# Side-chain changes in a nanobody modelled against a Methyloceanibacter DUF6455 protein

The target was a DUF6455 domain-containing protein from Methyloceanibacter, possibly a single domain of it. Its site was largely helical, with adjoining loops, and mixed hydrophobic with charged side chains. Every structure and binding outcome described here was computed rather than measured.

Target sequence: MPNSRLLWPTREELRQRYELMDRMMETRGVDVLAALRVDGGLAFIEARAKCRYCQHEGVCRHWLASEGQRGPADFCPNAAFFKSLIES

Starting nanobody sequence: QVQLQESGGGLVQAGGSLRLSCAASGRTDSTYYMGWFRQAPGKEREFVAAVETILLDTYNADSVKGRFTISRDNAKNTVSLQMNSLKPEDTAVYYCAAITFDLRKGTPQYYWGQGTQVTVSS

Predicted starting complex, target first:
């Protein structure tokens, strides 16, 4: 990671984190419309917040780049949320 | 400690418009979403719309897409909901919400306004 940061990323870094979440959902086969319906939409908003403050951005980027050799995404603070939408 | 004050509710004919406003005060520097929820009698509170406080990305429930527009005035810590093409099924108490993040605990915390009644007559 470039320099040490507070937990409040810049606008561009926040956008990149939300893009990582979207790529993670796509790669795991999570239906975005289904995710948006959980708990009236609150679950999705909370999932966004978890990615905004996530301490595992580098691990997340590496996991997404490892096409064909991906282990479990247990580092992700949204792992349980995504799993519930896949396996329900 | 966020205090929320809603305004702009009232009675309106079907097809009409209303604009709700919500002013936030207190410790608002950690608020990452502001939004609107509604609750009709005998129903659970449901999500209406939210805006991200930095990027200003917006999210709308399917039932209000194309009709409701959420916006945020960063300078005044105010969020507004423009409600157009109102229908009787939009009748509810509308609550402003602020979602903050406790950096030490790493958990979200919700703050709610008192609610404002919107009544849409046919």
């Amino acid at each position: 990671m470039p320099n040490s940061r507070l937990l409040w990323p810049t606008r561009e870094e926040l956008r990149q984190r939300y893009e990582l979440m979207d790529r993670m959902m796509e790669t795991r086969g999570v239906d975005v419309l289904a995710a948006l319906r959980v708990d009236g939409g609150l679950a999705f908003i909370e999932a966004r917040a978890k990615c905004r403050y996530c301490q595992h951005e580098g691990v997340c980027r590496h996991w997404l780049a490892s096409e064909g050799q991906r282990g479990p995404a247990d580092f992700c603070p949204n792992a349980a949320f995504f799993k519930s939408l896949i396996e329900s | 400690q966020v205090q929320l004050q809603e305004s702009g509710g009232g009675l309106v004919q079907a097809g009409g418009s209303l604009r709700l406003s919500c002013a936030a005060s207190g410790r608002t520097d950690s608020t990452y979403y502001m939004g609107w929820f509604r609750q009709a009698p005998g129903k659970e509170r449901e999500f209406v719309a939210a805006v991200e406080t930095i990027l200003l990305d917006t999210y709308n429930a399917d039932s209000v897409k194309g009709r409701f527009t959420i916006s945020r005035d960063n300078a005044k810590n105010t969020v507004s909901l423009q409600m157009n093409s109102l229908k009787p099924e939009d009748t509810a108490v509308y609550y402003c919400a602020a979602i903050t993040f406790d950096l030490r605990k790493g958990t979200p915390q919700y703050y709610w306004g008192q609610g404002t009644q919107v009544t849409v007559s046919s």

Residues are numbered sequentially along each chain, not by an antibody convention. Each round altered the running best, initially the starting nanobody.

## Round 1

The change was I to S at position 54 in CDR2. The isoleucine lay against target R11, L14 and R52, with a backbone hydrogen bond to R11. Interaction with the target was predicted to be essentially unaffected, and the change was not kept. Serine retained only the hydrogen bond, suggesting that isoleucine's packing added little.

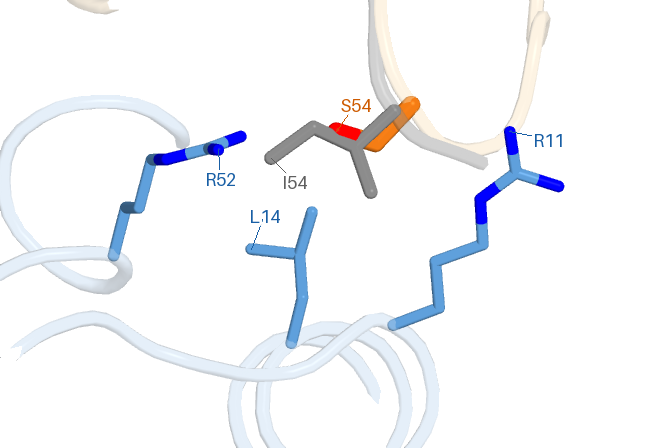
I to S at position 54 near target R11, L14 and R52, with the old side chain gray, the new one orange and target residues blue. Only one of the repeated predictions is pictured each time, with dashes for its possible hydrogen bonds; only those that persist from model to model count as bonds in the text.

## Round 2

Two changes were combined: L to F at position 55 in CDR2 and Y to F at position 110 in CDR3. The leucine touched target R11, L14, R15 and Y18, while the tyrosine touched target L42 and E46 and hydrogen-bonded to E46. Predicted binding deteriorated sharply, and both were discarded. The nanobody could not be placed reliably on the target. Extra bulk at 55 or the missing hydroxyl at 110 could have been responsible.

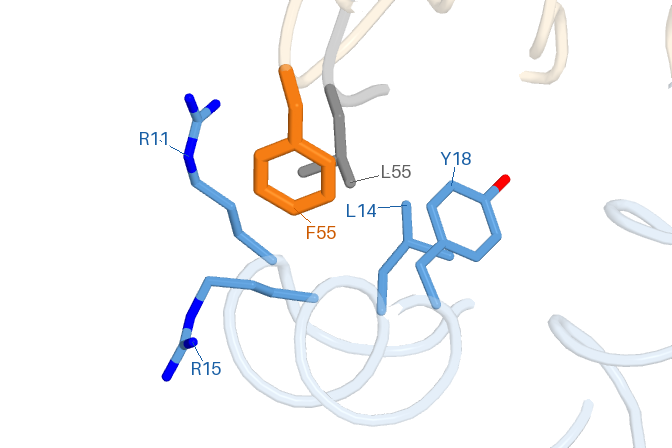
L to F at position 55, with target R11, L14, R15 and Y18.

## Round 3

Y to M at position 33 in CDR1 replaced a ring resting on target I45 and R48. The change was expected to leave binding about as it was, so tyrosine stayed. Methionine touched only I45, while binder E52 gained a hydrogen bond to target Y18. A flexible hydrophobic chain apparently sufficed to match tyrosine here.

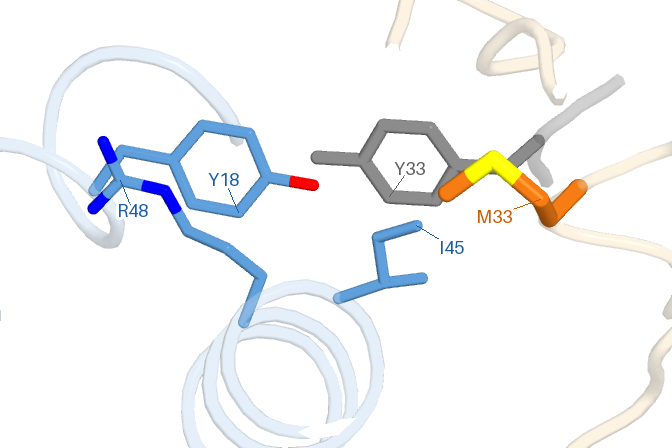
Y to M at position 33, with target Y18, I45 and R48.

## Round 4

Y to I at position 32 was paired with Y to F at position 33, both in CDR1. The first tyrosine contacted target A49, R52 and Y53, and the second target I45 and R48. The predicted outcome was a large gain of affinity, and this variant became the running best. Both new residues kept the same partners. Less polar side chains may have fitted this helix face better, although the round could not assign credit to either.

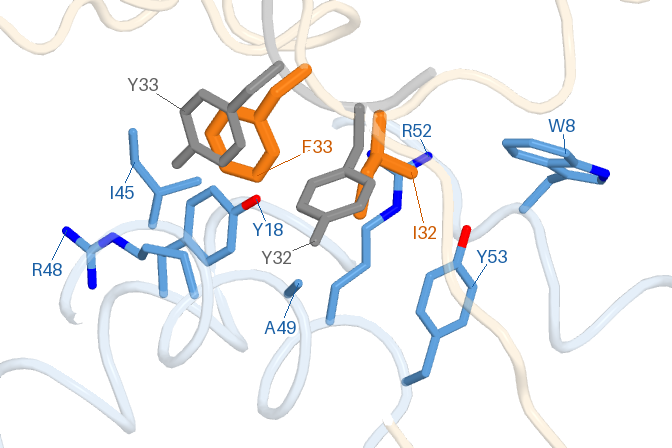
Y to I at position 32 and Y to F at position 33, with target residues including I45, R48, A49, R52 and Y53.

## Round 5

I to E at position 32 replaced the isoleucine lying against target A49, R52 and Y53. Modelled interaction was strongly disfavoured, and isoleucine was retained. Glutamate still touched R52 and Y53 and hydrogen-bonded to Y53, but lost A49, while binder F33 lost target R48. The new bond probably could not repay the cost of partly burying a charge and giving up nonpolar contact.

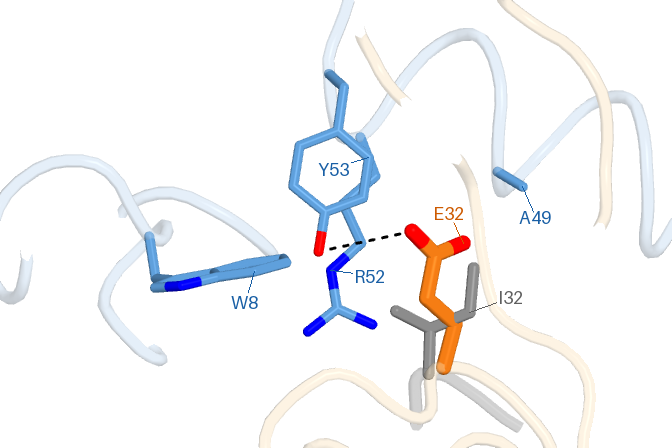
I to E at position 32, with target W8, A49, R52 and Y53.

## Round 6

P to N at position 108 in CDR3 replaced a proline resting on target E46. Computed binding deteriorated, and the change was dropped. Asparagine only grazed target E46 and A49. Binder I32 gained a backbone hydrogen bond to target R52, but binder Y59 lost its hydrogen bond to target R48 and binder F101 lost target A49. Proline's rigidity may have held the loop in a useful shape.

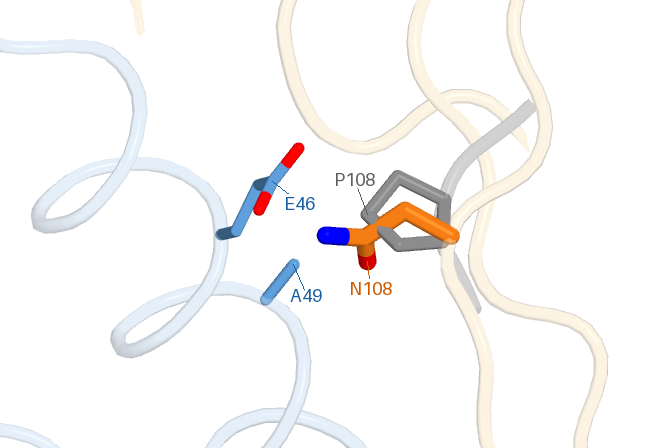
P to N at position 108, with target E46 and A49.

## Round 7

The change was I to L at position 54, where isoleucine now touched target R11 and L14 and made a backbone hydrogen bond to R11. It was expected to improve binding and was carried forward. Leucine touched the same residues, without the hydrogen bond in this model. The contacts did not explain the gain, though branching farther from the backbone may have eased the fit.

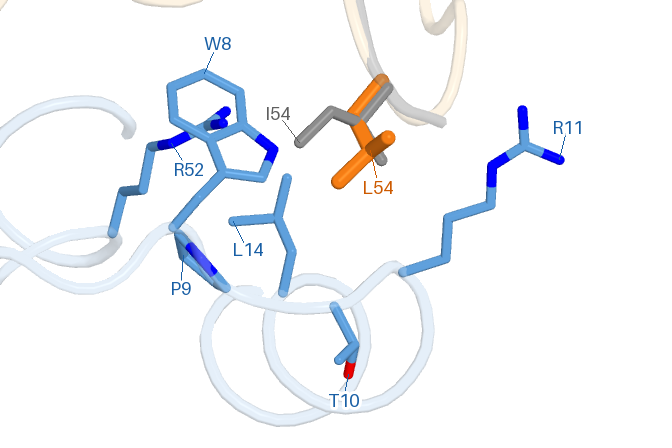
I to L at position 54, with target residues including R11, L14 and R52.

## Round 8

F to Y at position 101 in CDR3 added a hydroxyl to a ring contacting target A49, K50 and Y53. The prediction was no appreciable change in affinity, and phenylalanine stayed. Tyrosine had the same partners, suggesting that the ring mattered and the hydroxyl was merely tolerated.

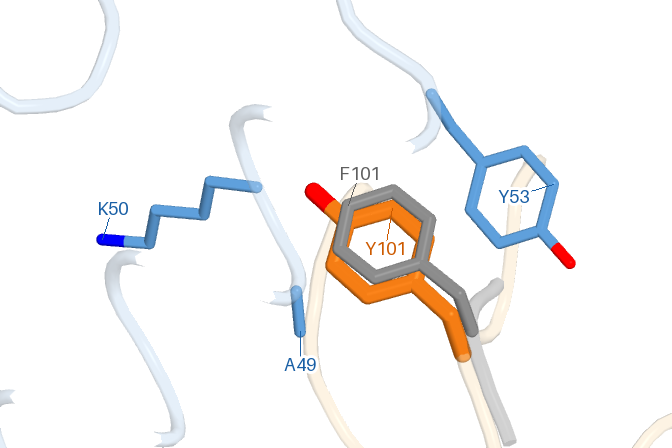
F to Y at position 101, with target A49, K50 and Y53.

## Round 9

T to S at position 31 in CDR1 altered a residue with no consistent target contact. Predicted interaction was largely unaffected, and the running best stood. Serine also made no lasting contact, so the removed methyl group probably contributed little.

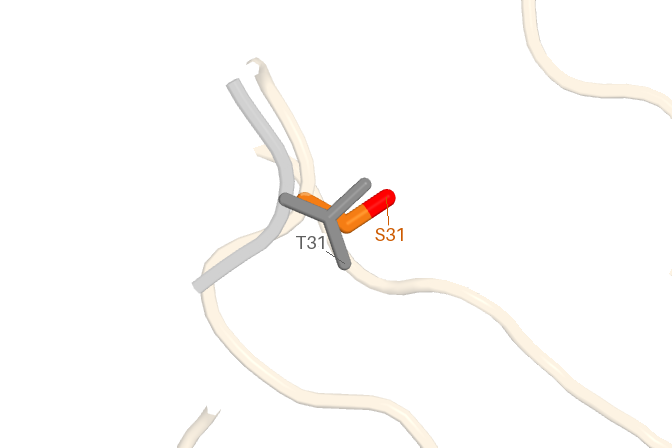
T to S at position 31, with no target residue near enough to be drawn.

## Round 10

F to S at position 33 replaced the ring lying on target I45 and R48. Modelled binding deteriorated greatly, and phenylalanine was kept. Serine only brushed I45. Binder Y59 lost its hydrogen bond to target R48, although binder E52 gained one to target Y18. Since methionine had been tolerated earlier, the position seemed to need nonpolar bulk, not necessarily a ring.

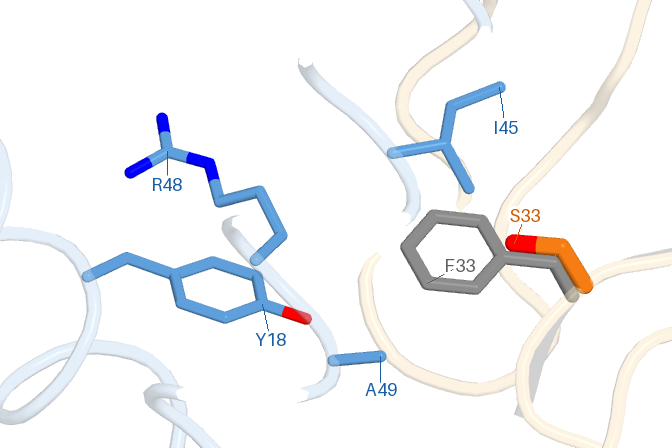
F to S at position 33, with target Y18, I45, R48 and A49.

## Round 11

L to W at position 54 replaced the leucine touching target R11 and L14. The change was expected to weaken binding and was rejected. Tryptophan kept R11 but lost L14. Serine had also lost L14 without an evident penalty, so awkward accommodation of the large ring was the likelier cause.

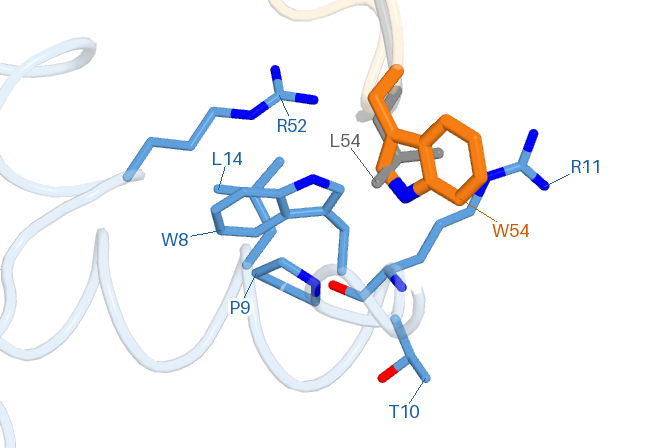
L to W at position 54, with target residues including R11, L14 and R52.

## Round 12

I to Y at position 32 restored the original residue where isoleucine contacted target A49, R52 and Y53. The predicted outcome was a large loss of affinity, and isoleucine remained. Tyrosine reached A49 and R52 but not Y53. This isolated reversal suggested that the compact isoleucine fitted better and had contributed substantially in round 4.

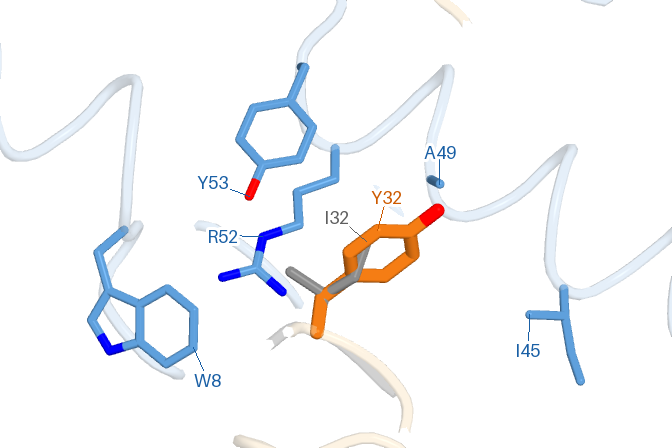
I to Y at position 32, with target W8, I45, A49, R52 and Y53.

## Round 13

T to I at position 31 replaced the threonine that lacked any persistent target contact. Under this variant, interaction was predicted to be favoured, and it became the running best. Isoleucine made no steady contact either, leaving the gain unexplained. An indirect effect on the shape of CDR1 was one possibility.

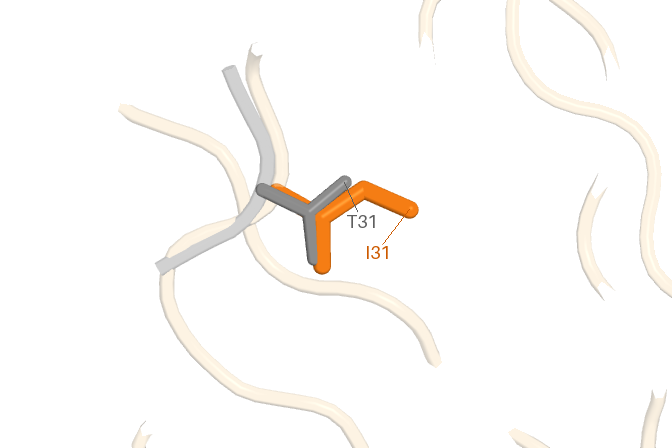
T to I at position 31, with no target residue near enough to be drawn.

## Round 14

I to L at position 32 was combined with F to L at position 101. The isoleucine touched target A49, R52 and Y53, and the phenylalanine target A49, K50 and Y53. Computed binding deteriorated sharply, and neither change was kept. Binder L32 preserved its position's contacts, whereas binder L101 retained only Y53. That pointed towards position 101, although the pair could not settle the cause.

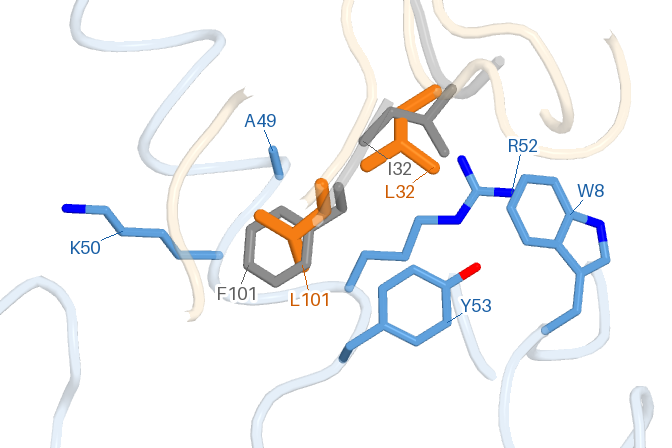
I to L at position 32 and F to L at position 101, with target W8, A49, K50, R52 and Y53.

## Round 15

Y to N at position 110 replaced a tyrosine that lay against target L42 and hydrogen-bonded to target E46. The change was expected to weaken binding greatly and was discarded. Asparagine preserved both interactions. Binder F47 gained a backbone-to-backbone hydrogen bond with target G40 and binder P108 reached target K50, while binder Y59 lost target I45. These contacts gave no clear explanation, though the shorter side chain may have shifted how the nanobody sat.

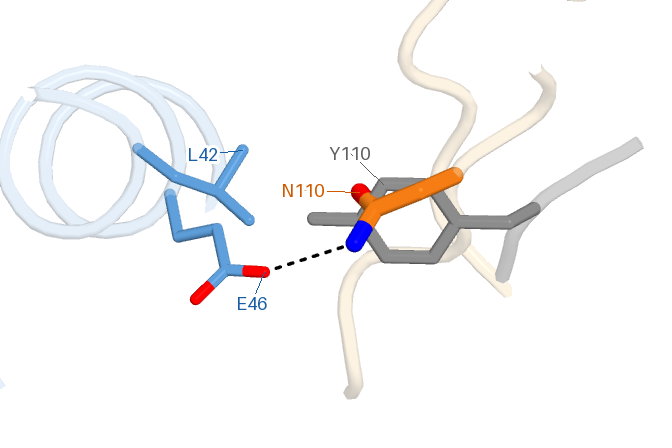
Y to N at position 110, with target L42 and E46.

## Round 16

F to L at position 101 was made alone, replacing the ring against target A49, K50 and Y53. A large loss of affinity was predicted, and phenylalanine stayed. Leucine again touched only Y53, probably lacking the reach of either aromatic residue. This change could account for round 14, leaving the effect of leucine at 32 unresolved.

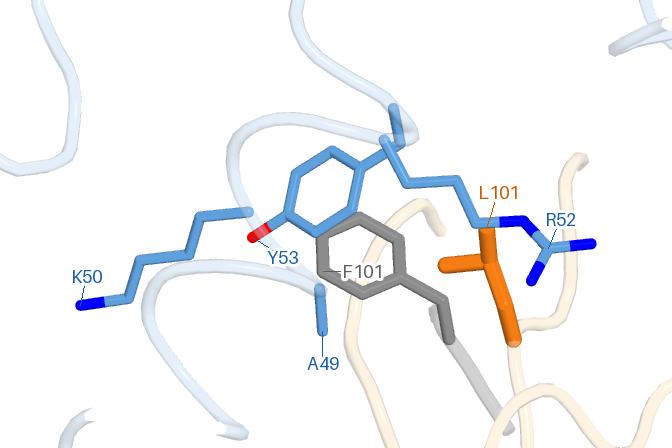
F to L at position 101, with target A49, K50, R52 and Y53.

## The final design and what the predictions favoured

The overall best design came from round 13, and its predicted binding was far better than that of the start, with a confidently modelled interface. It carried T to I at position 31, Y to I at position 32, Y to F at position 33 and I to L at position 54.

Final sequence: QVQLQESGGGLVQAGGSLRLSCAASGRTDSIIFMGWFRQAPGKEREFVAAVETLLLDTYNADSVKGRFTISRDNAKNTVSLQMNSLKPEDTAVYYCAAITFDLRKGTPQYYWGQGTQVTVSS

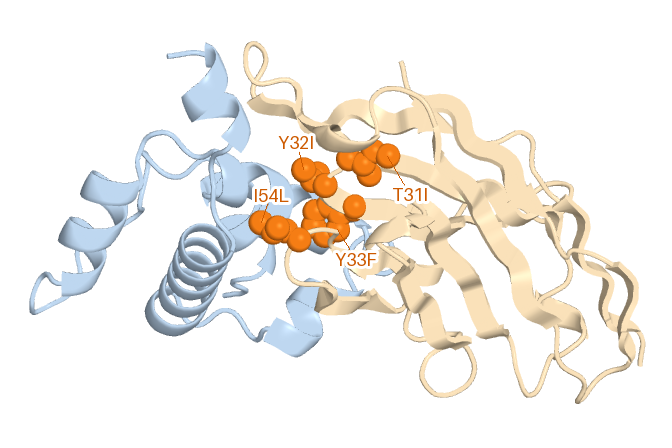
The final complex, with the target pale blue, the binder pale orange and side chains differing from the start as orange spheres.

The predictions favoured well-fitted nonpolar side chains along the target helix from I45 to Y53: isoleucine at binder position 32, a bulky hydrophobic residue such as phenylalanine at 33, and an aromatic ring at 101. Near target L42 and E46, they favoured keeping binder P108 and Y110. Leucine did best at 54, against target R11 and L14, with the backbone hydrogen bond to R11 present again in the final model. Isoleucine helped at 31 without steady contact.

Binder F37, F47, L55, Y59 and L103 supplied further packing, and salt bridges joined binder E52 to target R52 and binder D62 to target R37, but none of these was tested alone.

The predictions disfavoured glutamate or tyrosine at 32, serine at 33, tryptophan at 54, leucine at 101, asparagine at 108 or 110, and phenylalanine at 55 and 110 together. Overall, they favoured matching the size and shape of hydrophobic side chains to the target surface over trading that packing for new hydrogen bonds.